# Side-chain preferences at an antibody interface with a carrier domain

A site that mixes exposed aliphatic side chains with charged ones poses a chemical problem: a binder must cover the nonpolar surface without stranding charges away from water. The target, a carrier domain-containing protein from Actinomycetes, presented such a site across a helix and the adjoining loop. All structures and binding outcomes here were computed, and none was measured.

Target sequence: MGTTTDPRSRIAALVSEATGGEVSAVDVLGGGSLMALGVDSLGLLRLVDALELEYGVEVELTAPGQRLDTVDDLVAIVARG

Starting antibody Fv: VH: QVQLQESGPGLVKPSETLSLTCTVSGFSRGFIIWHWVRQAPGKGLEWLGVILNIDNAVYNTPFTSRLTISVDTSKNQFSLKLSSVTAADTAVYYCARQRQATFDHWGQGTLVTVSS VL: EIVLTQSPDFQSVTPKEKVTITCRASQSVDIWFHWYQQKPDQSPKLLIKHTSESASGIPSRFSGSGSGTDFTLTINSLEAEDAATYYCQQSNSVFLTFGQGTKLEIK

Here is the predicted structure of the unmutated complex.
């Protein structure tokens, strides 16, 4: 497997990359709302693409209570795959 | 395998609201970002909007006052409502799944005719 | 709004010929550029994603190239089943747009 030893840190880096570096991985790791940190709709679309490519699995976003709001939400989505 | 199926009335009167549902079945995994696209007879593809999560929809600019896209997670369904329709809204309406920035799965499309 | 302009609108082509379809974006779309094929009475089908990457199951005669604002779909050695309408599409903005379409017919 080509993933990092810490999936949370790798996912934070992918968030930052999806925004072209506008949102830093350090800020993402703080656990706050991605939208409040400045991830916009385009950033979210690119992030979803990056997560699917990196982790080779698909996660379901339609379940009640699921959110794309924090890095830990993303970790949970990816970990189920 | 993901299956997308549009459903709704095929005929809508002018000034009324066009209402369609896209039902997702067959596949339970993956990021599901829903788009609606339409195609007037003999014309090209026109993107209508996307829903990114329950509370976050983005609409193509000409439709911002008339279009609502919503999700019903309990039914695994996505809906489109387009108000105040005219003959110009006659089209085949598609729902489509985004994956890797592209539409890799499309419904079969449903024709909606706006006529008195 | 990012406007995509395809050329030509229509082309009558002979089997086995090389066909090129171009698409120009009104502003840079980086690599976020894609091509679809649509046959009569069918849903669109993804051909090329991210400028040059073939979608699953697409014959090798289809290829994409370009960057920034100028993009090309190439069909090497056209086959009869390639008669269809082709659309370019950009996803550099959340406001997605398609080109107006290029219809290919077989002579």
């Amino acid at each position: 497997m080509g993933t990092t030893t810490d999936p949370r840190s790798r996912i934070a880096a992918l968030v930052s990359e999806a925004t072209g570096g506008e949102v830093s991985a350090v800020d993402v790791l703080g656990g706050g709302s991605l939208m409040a940190l400045g991830v916009d709709s385009l950033g979210l679309l690119r992030l979803v693409d990056a997560l699917e490519l990196e982790y080779g699995v698909e996660v379901e976003l339609t379940a009640p209570g699921q959110r794309l709001d924090t890095v830990d939400d993303l970790v949970a989505i990816v970990a189920r795959g | 395998q993901v299956q997308l199926q549009e459903s709704g009335p095929g005929l809508v009167k002018p000034s009324e609201t066009l209402s369609l549902t896209c039902t997702v079945s067959g596949f339970s995994r993956g990021f599901i970002i829903w788009h609606w696209v339409r195609q007037a007879p003999g014309k090209g593809l026109e993107w209508l909007g996307v829903i990114l999560n329950i509370d976050n929809a983005v609409y193509n600019t000409p439709f911002t006052s008339r279009l609502t896209i919503s999700v019903d997670t309990s039914k695994n369904q996505f809906s489109l409502k387009l108000s105040s329709v005219t003959a110009a809204d006659t089209a085949v309406y598609y729902c489509a799944r985004q994956r890797q920035a592209t539409f890799d799965h499309w419904g079969q499309g449903t024709l909606v005719t706006v006529s008195s | 709004e990012i406007v995509l302009t395809q050329s030509p609108d229509f082309q009558s082509v002979t089997p086995k010929e090389k066909v090129t379809i171009t698409c120009r974006a009104s502003q840079s779309v980086d690599i976020w550029f894609h091509w679809y094929q649509q046959k009569p009475d069918q849903s669109p089908k993804l051909l090329i994603k991210h400028t040059s990457e073939s979608a699953s199951g697409i014959p090798s005669r289809f290829s994409g190239s370009g960057s920034g604002t100028d993009f090309t779909l190439t069909i090497n050695s056209l086959e009869a089943e390639d008669a269809a309408t082709y659309y370019c599409q950009q996803s550099n903005s959340v406001f997605l747009t398609f080109g107006q379409g290029t219809k290919l017919e077989i002579k």

Binder residues carry the prefix H: (heavy chain) or L: (light chain), and target residues have none. Numbering runs sequentially along each chain and follows no antibody convention. Each variant was built from and compared with the reference, the best design up to that point.

## CDR-H3 and the target helix

The substitution H:Q98A shortened a glutamine that only grazed Leu45 and Asp49. The mutant was predicted to bind less avidly than the starting design and was set aside. No reliable binding geometry emerged, so contacts could not explain the loss.

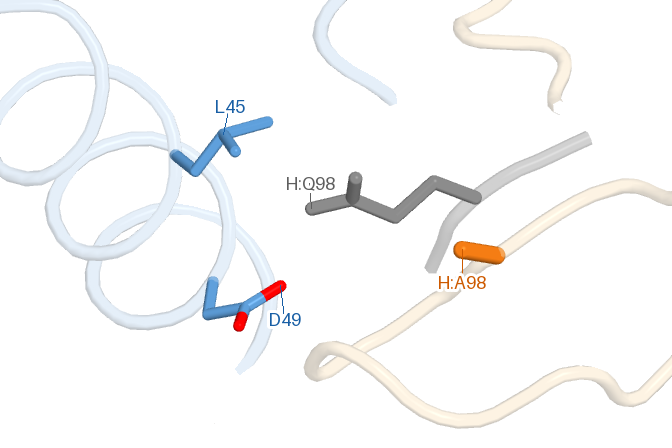
H:Q98A is shown near Leu45 and Asp49, with the old side chain gray, the new one orange and target residues blue. In every panel, a dashed line is a polar contact in that particular model; a bond that most other predictions lack is treated as absent in the text.

H:Q98R replaced the same glutamine, while L:W32I removed a tryptophan that rested against Arg46. For this pair, predicted binding improved, and the variant became the reference. H:Arg98 formed a salt bridge with Asp49, whereas L:Ile32 made no lasting contact. The binder shifted, bringing H:Ile33 against Leu61 and breaking a backbone hydrogen bond between H:Gly30 and Val59. Charge pairing plausibly contributed, but neither substitution was tested alone.

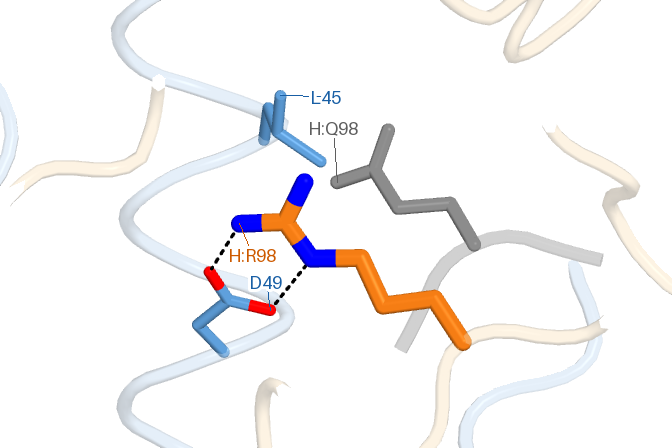
H:Q98R is shown with Leu45 and Asp49.

## The two ends of the helix

H:R29G, H:N56I and H:V58F were combined. The arginine had brushed Pro64, the asparagine had hydrogen-bonded to Ser41, and the valine had covered Ser41, Leu42 and Leu45. Together the substitutions hindered modelled binding and were dropped. H:Gly29 and H:Ile56 made only glancing contacts, and H:Phe58 packed against Ser41 alone. The lost hydrogen bond and reduced leucine coverage may both have mattered.

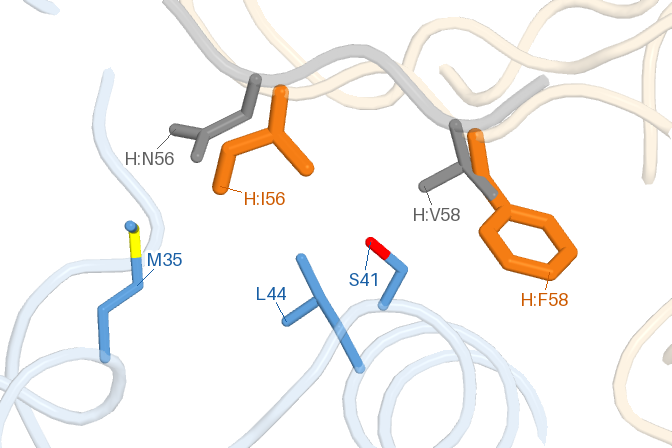
H:V58F and H:N56I are shown near Met35, Ser41 and Leu44, with the old binder laid onto the new pose.

H:R99F exchanged an arginine that formed a salt bridge with Glu52 and lay against Glu58. The mutant was predicted to bind far more avidly and became the reference. H:Phe99 lay across Glu52, Gly56, Val57 and Glu58, where the helix gives way to the loop. Elsewhere, H:Arg97 gained a salt bridge with Glu58, and H:Val50 reached Leu45. The ring probably suited the backbone and methylene groups of this acidic stretch, while a nearby arginine supplied the countercharge.

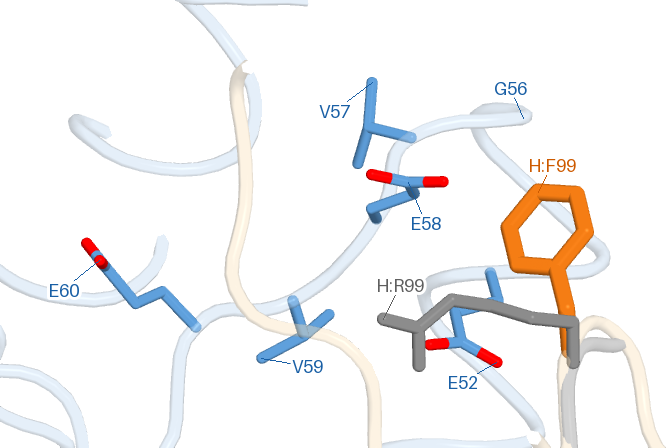
H:R99F is shown with Glu52 and the segment from Gly56 to Glu60.

## CDR-L3 at the periphery

L:N92E added a negative charge at a position that had no persistent target contact in the reference. Computed binding stayed about where it was, and the substitution was not kept. The glutamate also found no steady partner, which probably explained its lack of effect.

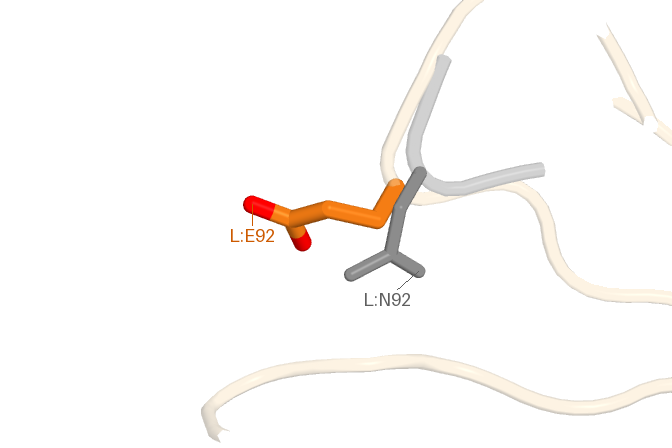
L:N92E is shown with no target residue close enough to draw.

## CDR-H2 and the surface around Ser41

H:V58Y put a large aromatic ring in place of the valine touching Ser41, Leu42 and Leu45. It hindered predicted binding, so valine stayed. H:Tyr58 packed only against Leu42, and the binder moved, parting H:Trp47 and H:Val50 from Leu45, although H:Ile33 now reached it. The ring apparently could not fit without disturbing its neighbors' packing.

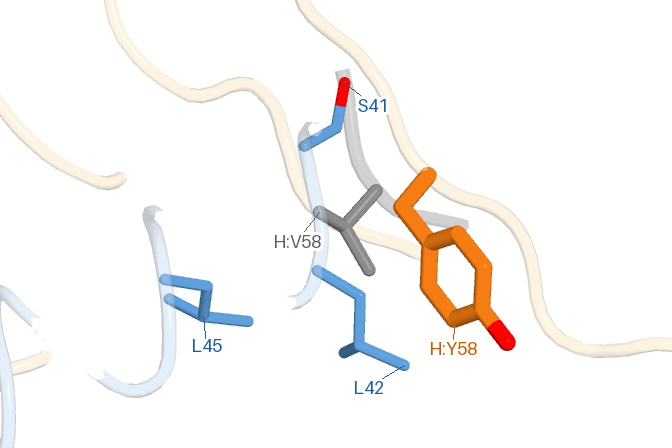
H:V58Y is shown with Ser41, Leu42 and Leu45.

H:N56H replaced an asparagine that hydrogen-bonded to Ser41 and leaned on Leu44. The mutant was expected to bind less avidly than the reference and was discarded. Histidine kept both interactions and added Met35, but H:Trp47, H:Val50 and H:Val58 all lost Leu45. The local gain seemed insufficient to pay for that lost hydrophobic packing.

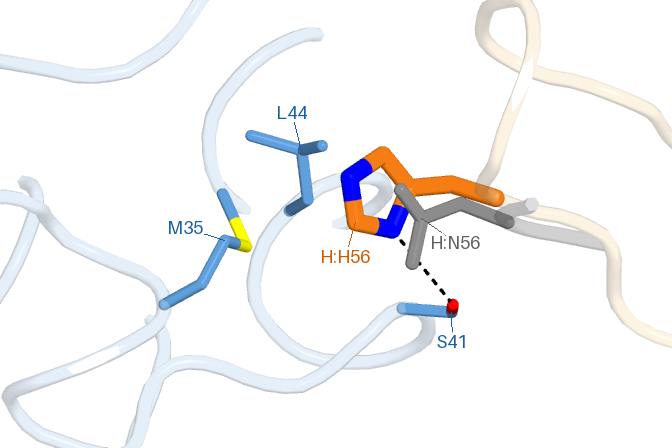
H:N56H is shown with Met35, Ser41 and Leu44.

H:L52I moved the branch point of a side chain contacting Leu44, Leu45 and Leu61. Here modelled binding improved, and the variant became the reference. H:Ile52 kept the two helix leucines and released Leu61, which formed a backbone hydrogen bond with H:Phe31. Arg67 gained packing from H:Asn53 and a salt bridge with H:Asp55. The benefit was probably indirect, with the altered shape letting other residues engage the target loop.

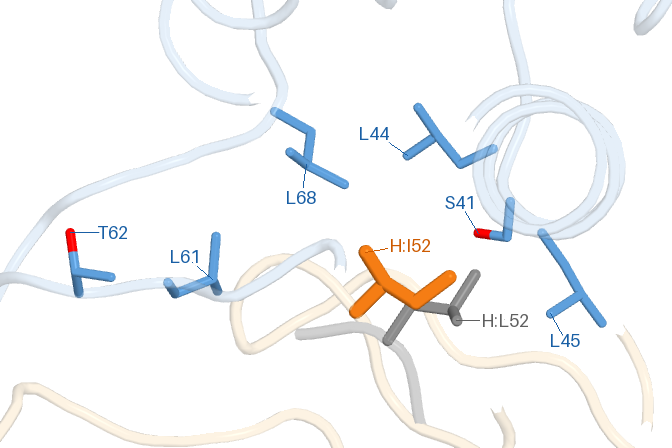
H:L52I is shown with surrounding residues including Leu44, Leu45 and Leu61.

H:V58H introduced a polar ring where valine still met Ser41, Leu42 and Leu45. In this binder, it hindered predicted binding and was not retained. Histidine hydrogen-bonded to Ser41 but gave up both leucines, while H:Trp47 lost Leu45 and H:Phe31 lost Leu61. In this setting, the new bond apparently did not offset those losses.

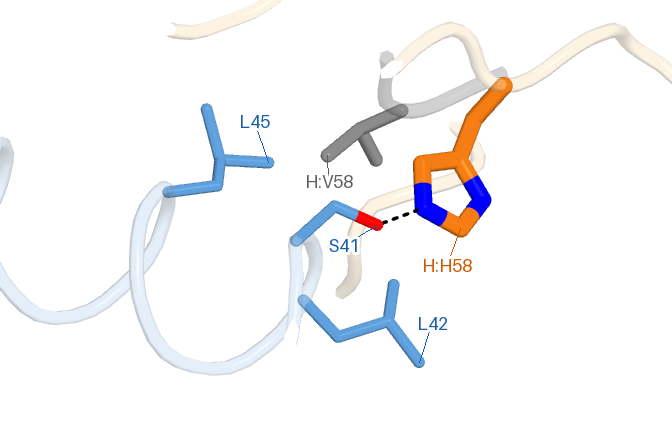
H:V58H is shown with Ser41, Leu42 and Leu45.

H:V58H was then combined with H:N56D and L:I32W. The asparagine had bonded to Ser41 and touched Leu44, while the light-chain isoleucine had no stable partner. The triple mutant was predicted to bind more avidly and became the reference. H:Asp56 and H:His58 both hydrogen-bonded to Ser41, and the restored L:Trp32 now met Leu53. The binder also repositioned, bringing H:Arg29 against Glu60, though near the like charge of Arg80. Because histidine alone had been unfavorable, the gain presumably required one or both accompanying substitutions.

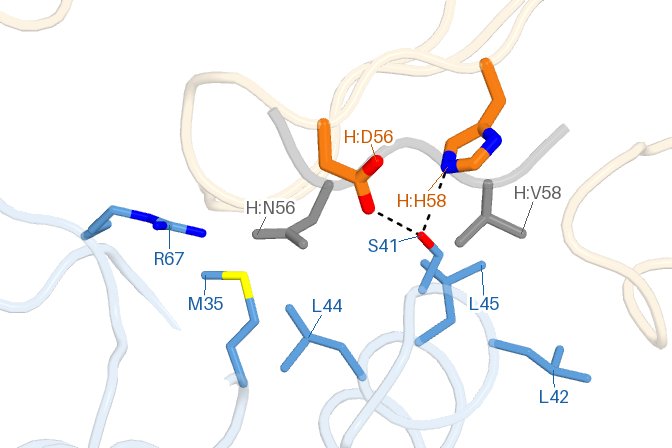
H:N56D and H:V58H are shown with residues including Ser41, Leu42, Leu44 and Leu45.

## CDR-H1 and CDR-H2 between helix and loop

H:R29N, H:I32G and H:I54P were introduced together. H:Arg29 had formed a salt bridge with Glu60 and touched Ala63 and Arg80. H:Ile32 had nestled against Val48, Val59 and Leu68, and H:Ile54 against Leu61 and the stretch from Gly65 to Arg67. With this combination, computed binding became far worse, and the reference stood. All three replacements merely skimmed the target. Widespread loss of packing was the likely cause, although this variant could not apportion it.

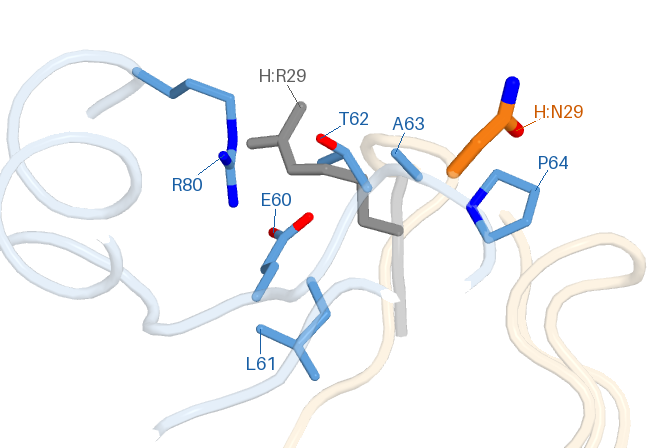
H:R29N is shown with Arg80 and the loop from Glu60 to Pro64.

H:N53Y enlarged a residue that touched Leu44, Arg67 and Leu68 and hydrogen-bonded to the Leu68 backbone. The substitution hindered modelled binding and was dropped. Tyrosine preserved the Leu68 interactions but traded Leu44 and Arg67 for Leu61. H:Ile54 lost Leu61, and H:Arg29 lost its backbone hydrogen bond to Glu60, suggesting that the ring displaced established contacts.

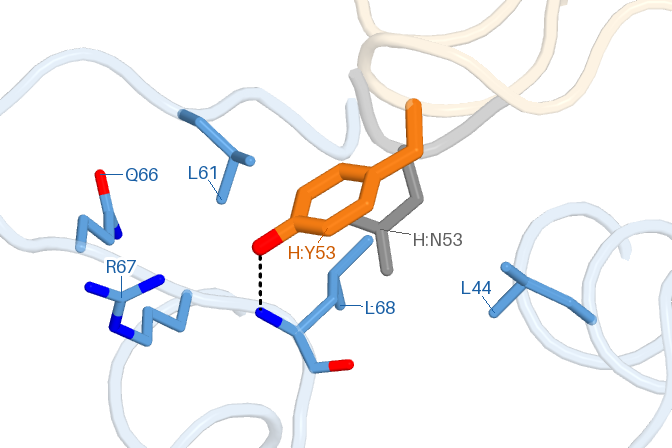
H:N53Y is shown with Leu44, Leu61, Gln66, Arg67 and Leu68.

H:I52L and H:A101G altered an isoleucine lying on Leu44 and Leu45 and a CDR-H3 alanine that met Asp49 through packing and a backbone hydrogen bond. The double mutant was expected to bind less avidly and was not kept. H:Leu52 retained only Leu45, and H:Gly101 only the hydrogen bond. This agreed with the earlier preference for isoleucine, but the missing methyl group and added flexibility of glycine could also have contributed.

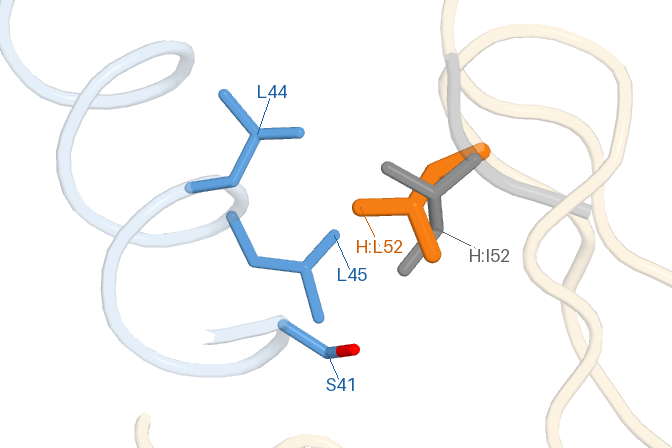
H:I52L is shown with Ser41, Leu44 and Leu45.

H:I32G alone removed the side chain contacting Val48, Val59 and Leu68. Predicted binding became far worse, so isoleucine stayed. Glycine only brushed Leu61, and the backbone hydrogen bonds from H:Arg29 to Glu60 and H:Gly30 to Leu61 disappeared. The isoleucine therefore appeared to anchor CDR-H1 in a hydrophobic cluster, and its removal could have explained much of the earlier triple substitution's large loss.

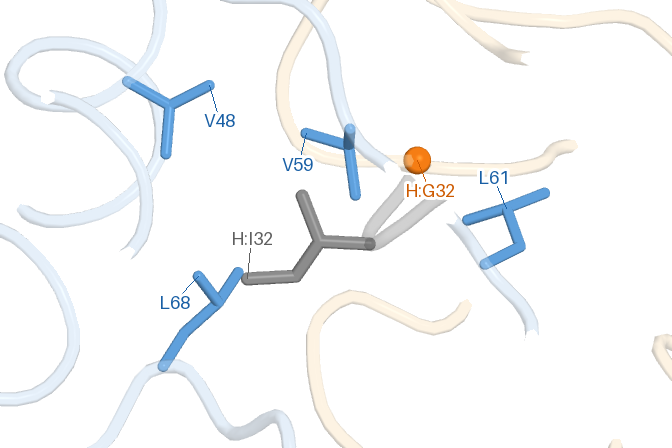
H:I32G is shown with Val48, Val59, Leu61 and Leu68.

H:I32V, H:N53D and H:I54M changed that same isoleucine, the asparagine bonded to Leu68, and the isoleucine lying along the target loop. The set hindered computed binding and was rejected. H:Val32 touched Val59 and Leu61 and made a backbone hydrogen bond to Gln66, but no longer reached Val48 or Leu68. H:Asp53 made only faint contacts, and H:Met54 had no steady partner. Aspartate's lack of a side-chain hydrogen-bond donor may have compounded the poorer packing on either side.

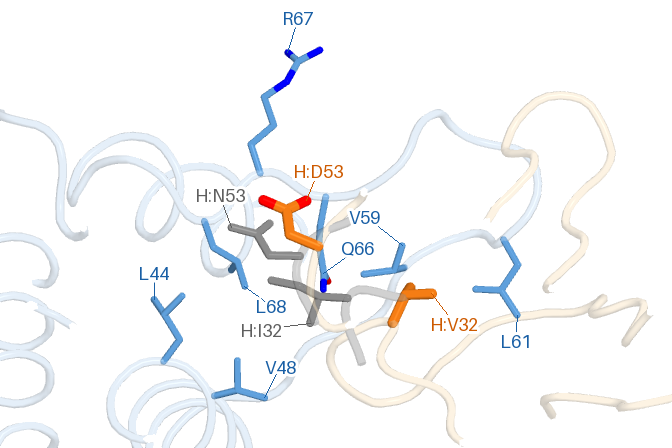
H:I32V and H:N53D are shown with residues including Val48, Val59, Leu61, Gln66 and Leu68.

## CDR-H3 at the helix–loop junction

H:F99Y added a hydroxyl to the ring resting on Glu52 and Glu58. The mutant was predicted to bind about as avidly as the reference, which was retained. Tyrosine contacted the same two residues, suggesting that the ring mattered and the hydroxyl added little.

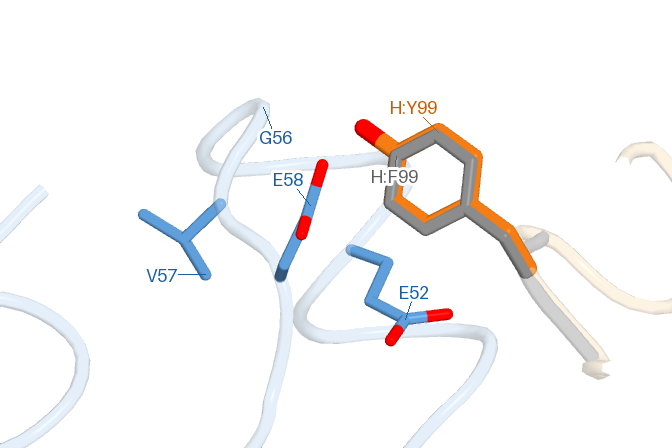
H:F99Y is shown with Glu52, Gly56, Val57 and Glu58.

## The interface as a whole

The best design carried H:L52I, H:N56D, H:V58H, H:Q98R and H:R99F, with the light chain back at its starting sequence. It was predicted to bind far better than the start, and its interface was modelled with confidence.

Final Fv: VH: QVQLQESGPGLVKPSETLSLTCTVSGFSRGFIIWHWVRQAPGKGLEWLGVIINIDDAHYNTPFTSRLTISVDTSKNQFSLKLSSVTAADTAVYYCARRFQATFDHWGQGTLVTVSS VL: EIVLTQSPDFQSVTPKEKVTITCRASQSVDIWFHWYQQKPDQSPKLLIKHTSESASGIPSRFSGSGSGTDFTLTINSLEAEDAATYYCQQSNSVFLTFGQGTKLEIK

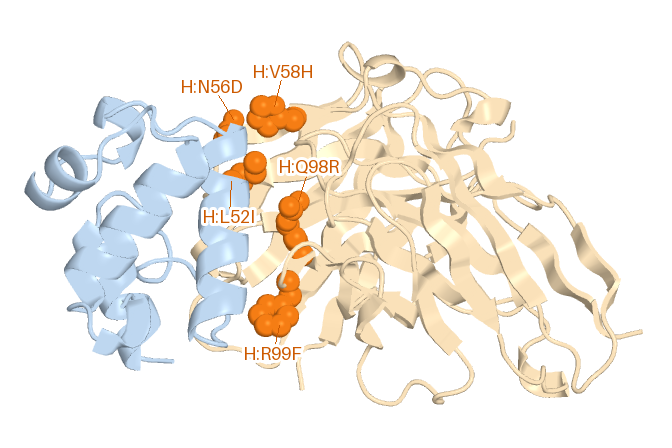
The final complex is shown with the target pale blue, the binder pale orange and side chains that differ from the start as orange spheres.

The predictions favored branched aliphatic residues on the target's nonpolar surface, above all H:Ile32 against Val48, Val59 and Leu68, and also H:Ile52 against Leu44 and Leu45. Beside Glu52 and Glu58, they strongly favored an aromatic ring over arginine at H:99, with phenylalanine and tyrosine about equal.

Around this core, the favored design paired H:Arg98 with Asp49, H:Arg97 with Glu58, H:Arg29 with Glu60 and H:Asp55 with Arg67, although no variant isolated these salt bridges. The compact amide of H:Asn53 and the nonpolar H:Ile54 held the target loop. H:Asp56 and H:His58 bonded to Ser41, a pairing tested only alongside L:Trp32.

The predictions disfavored glycine at H:32, alanine at H:98, tyrosine at H:53 or H:58, and histidine introduced alone at H:56 or H:58. A new contact was best judged together with what it cost its neighbors, particularly around Leu45.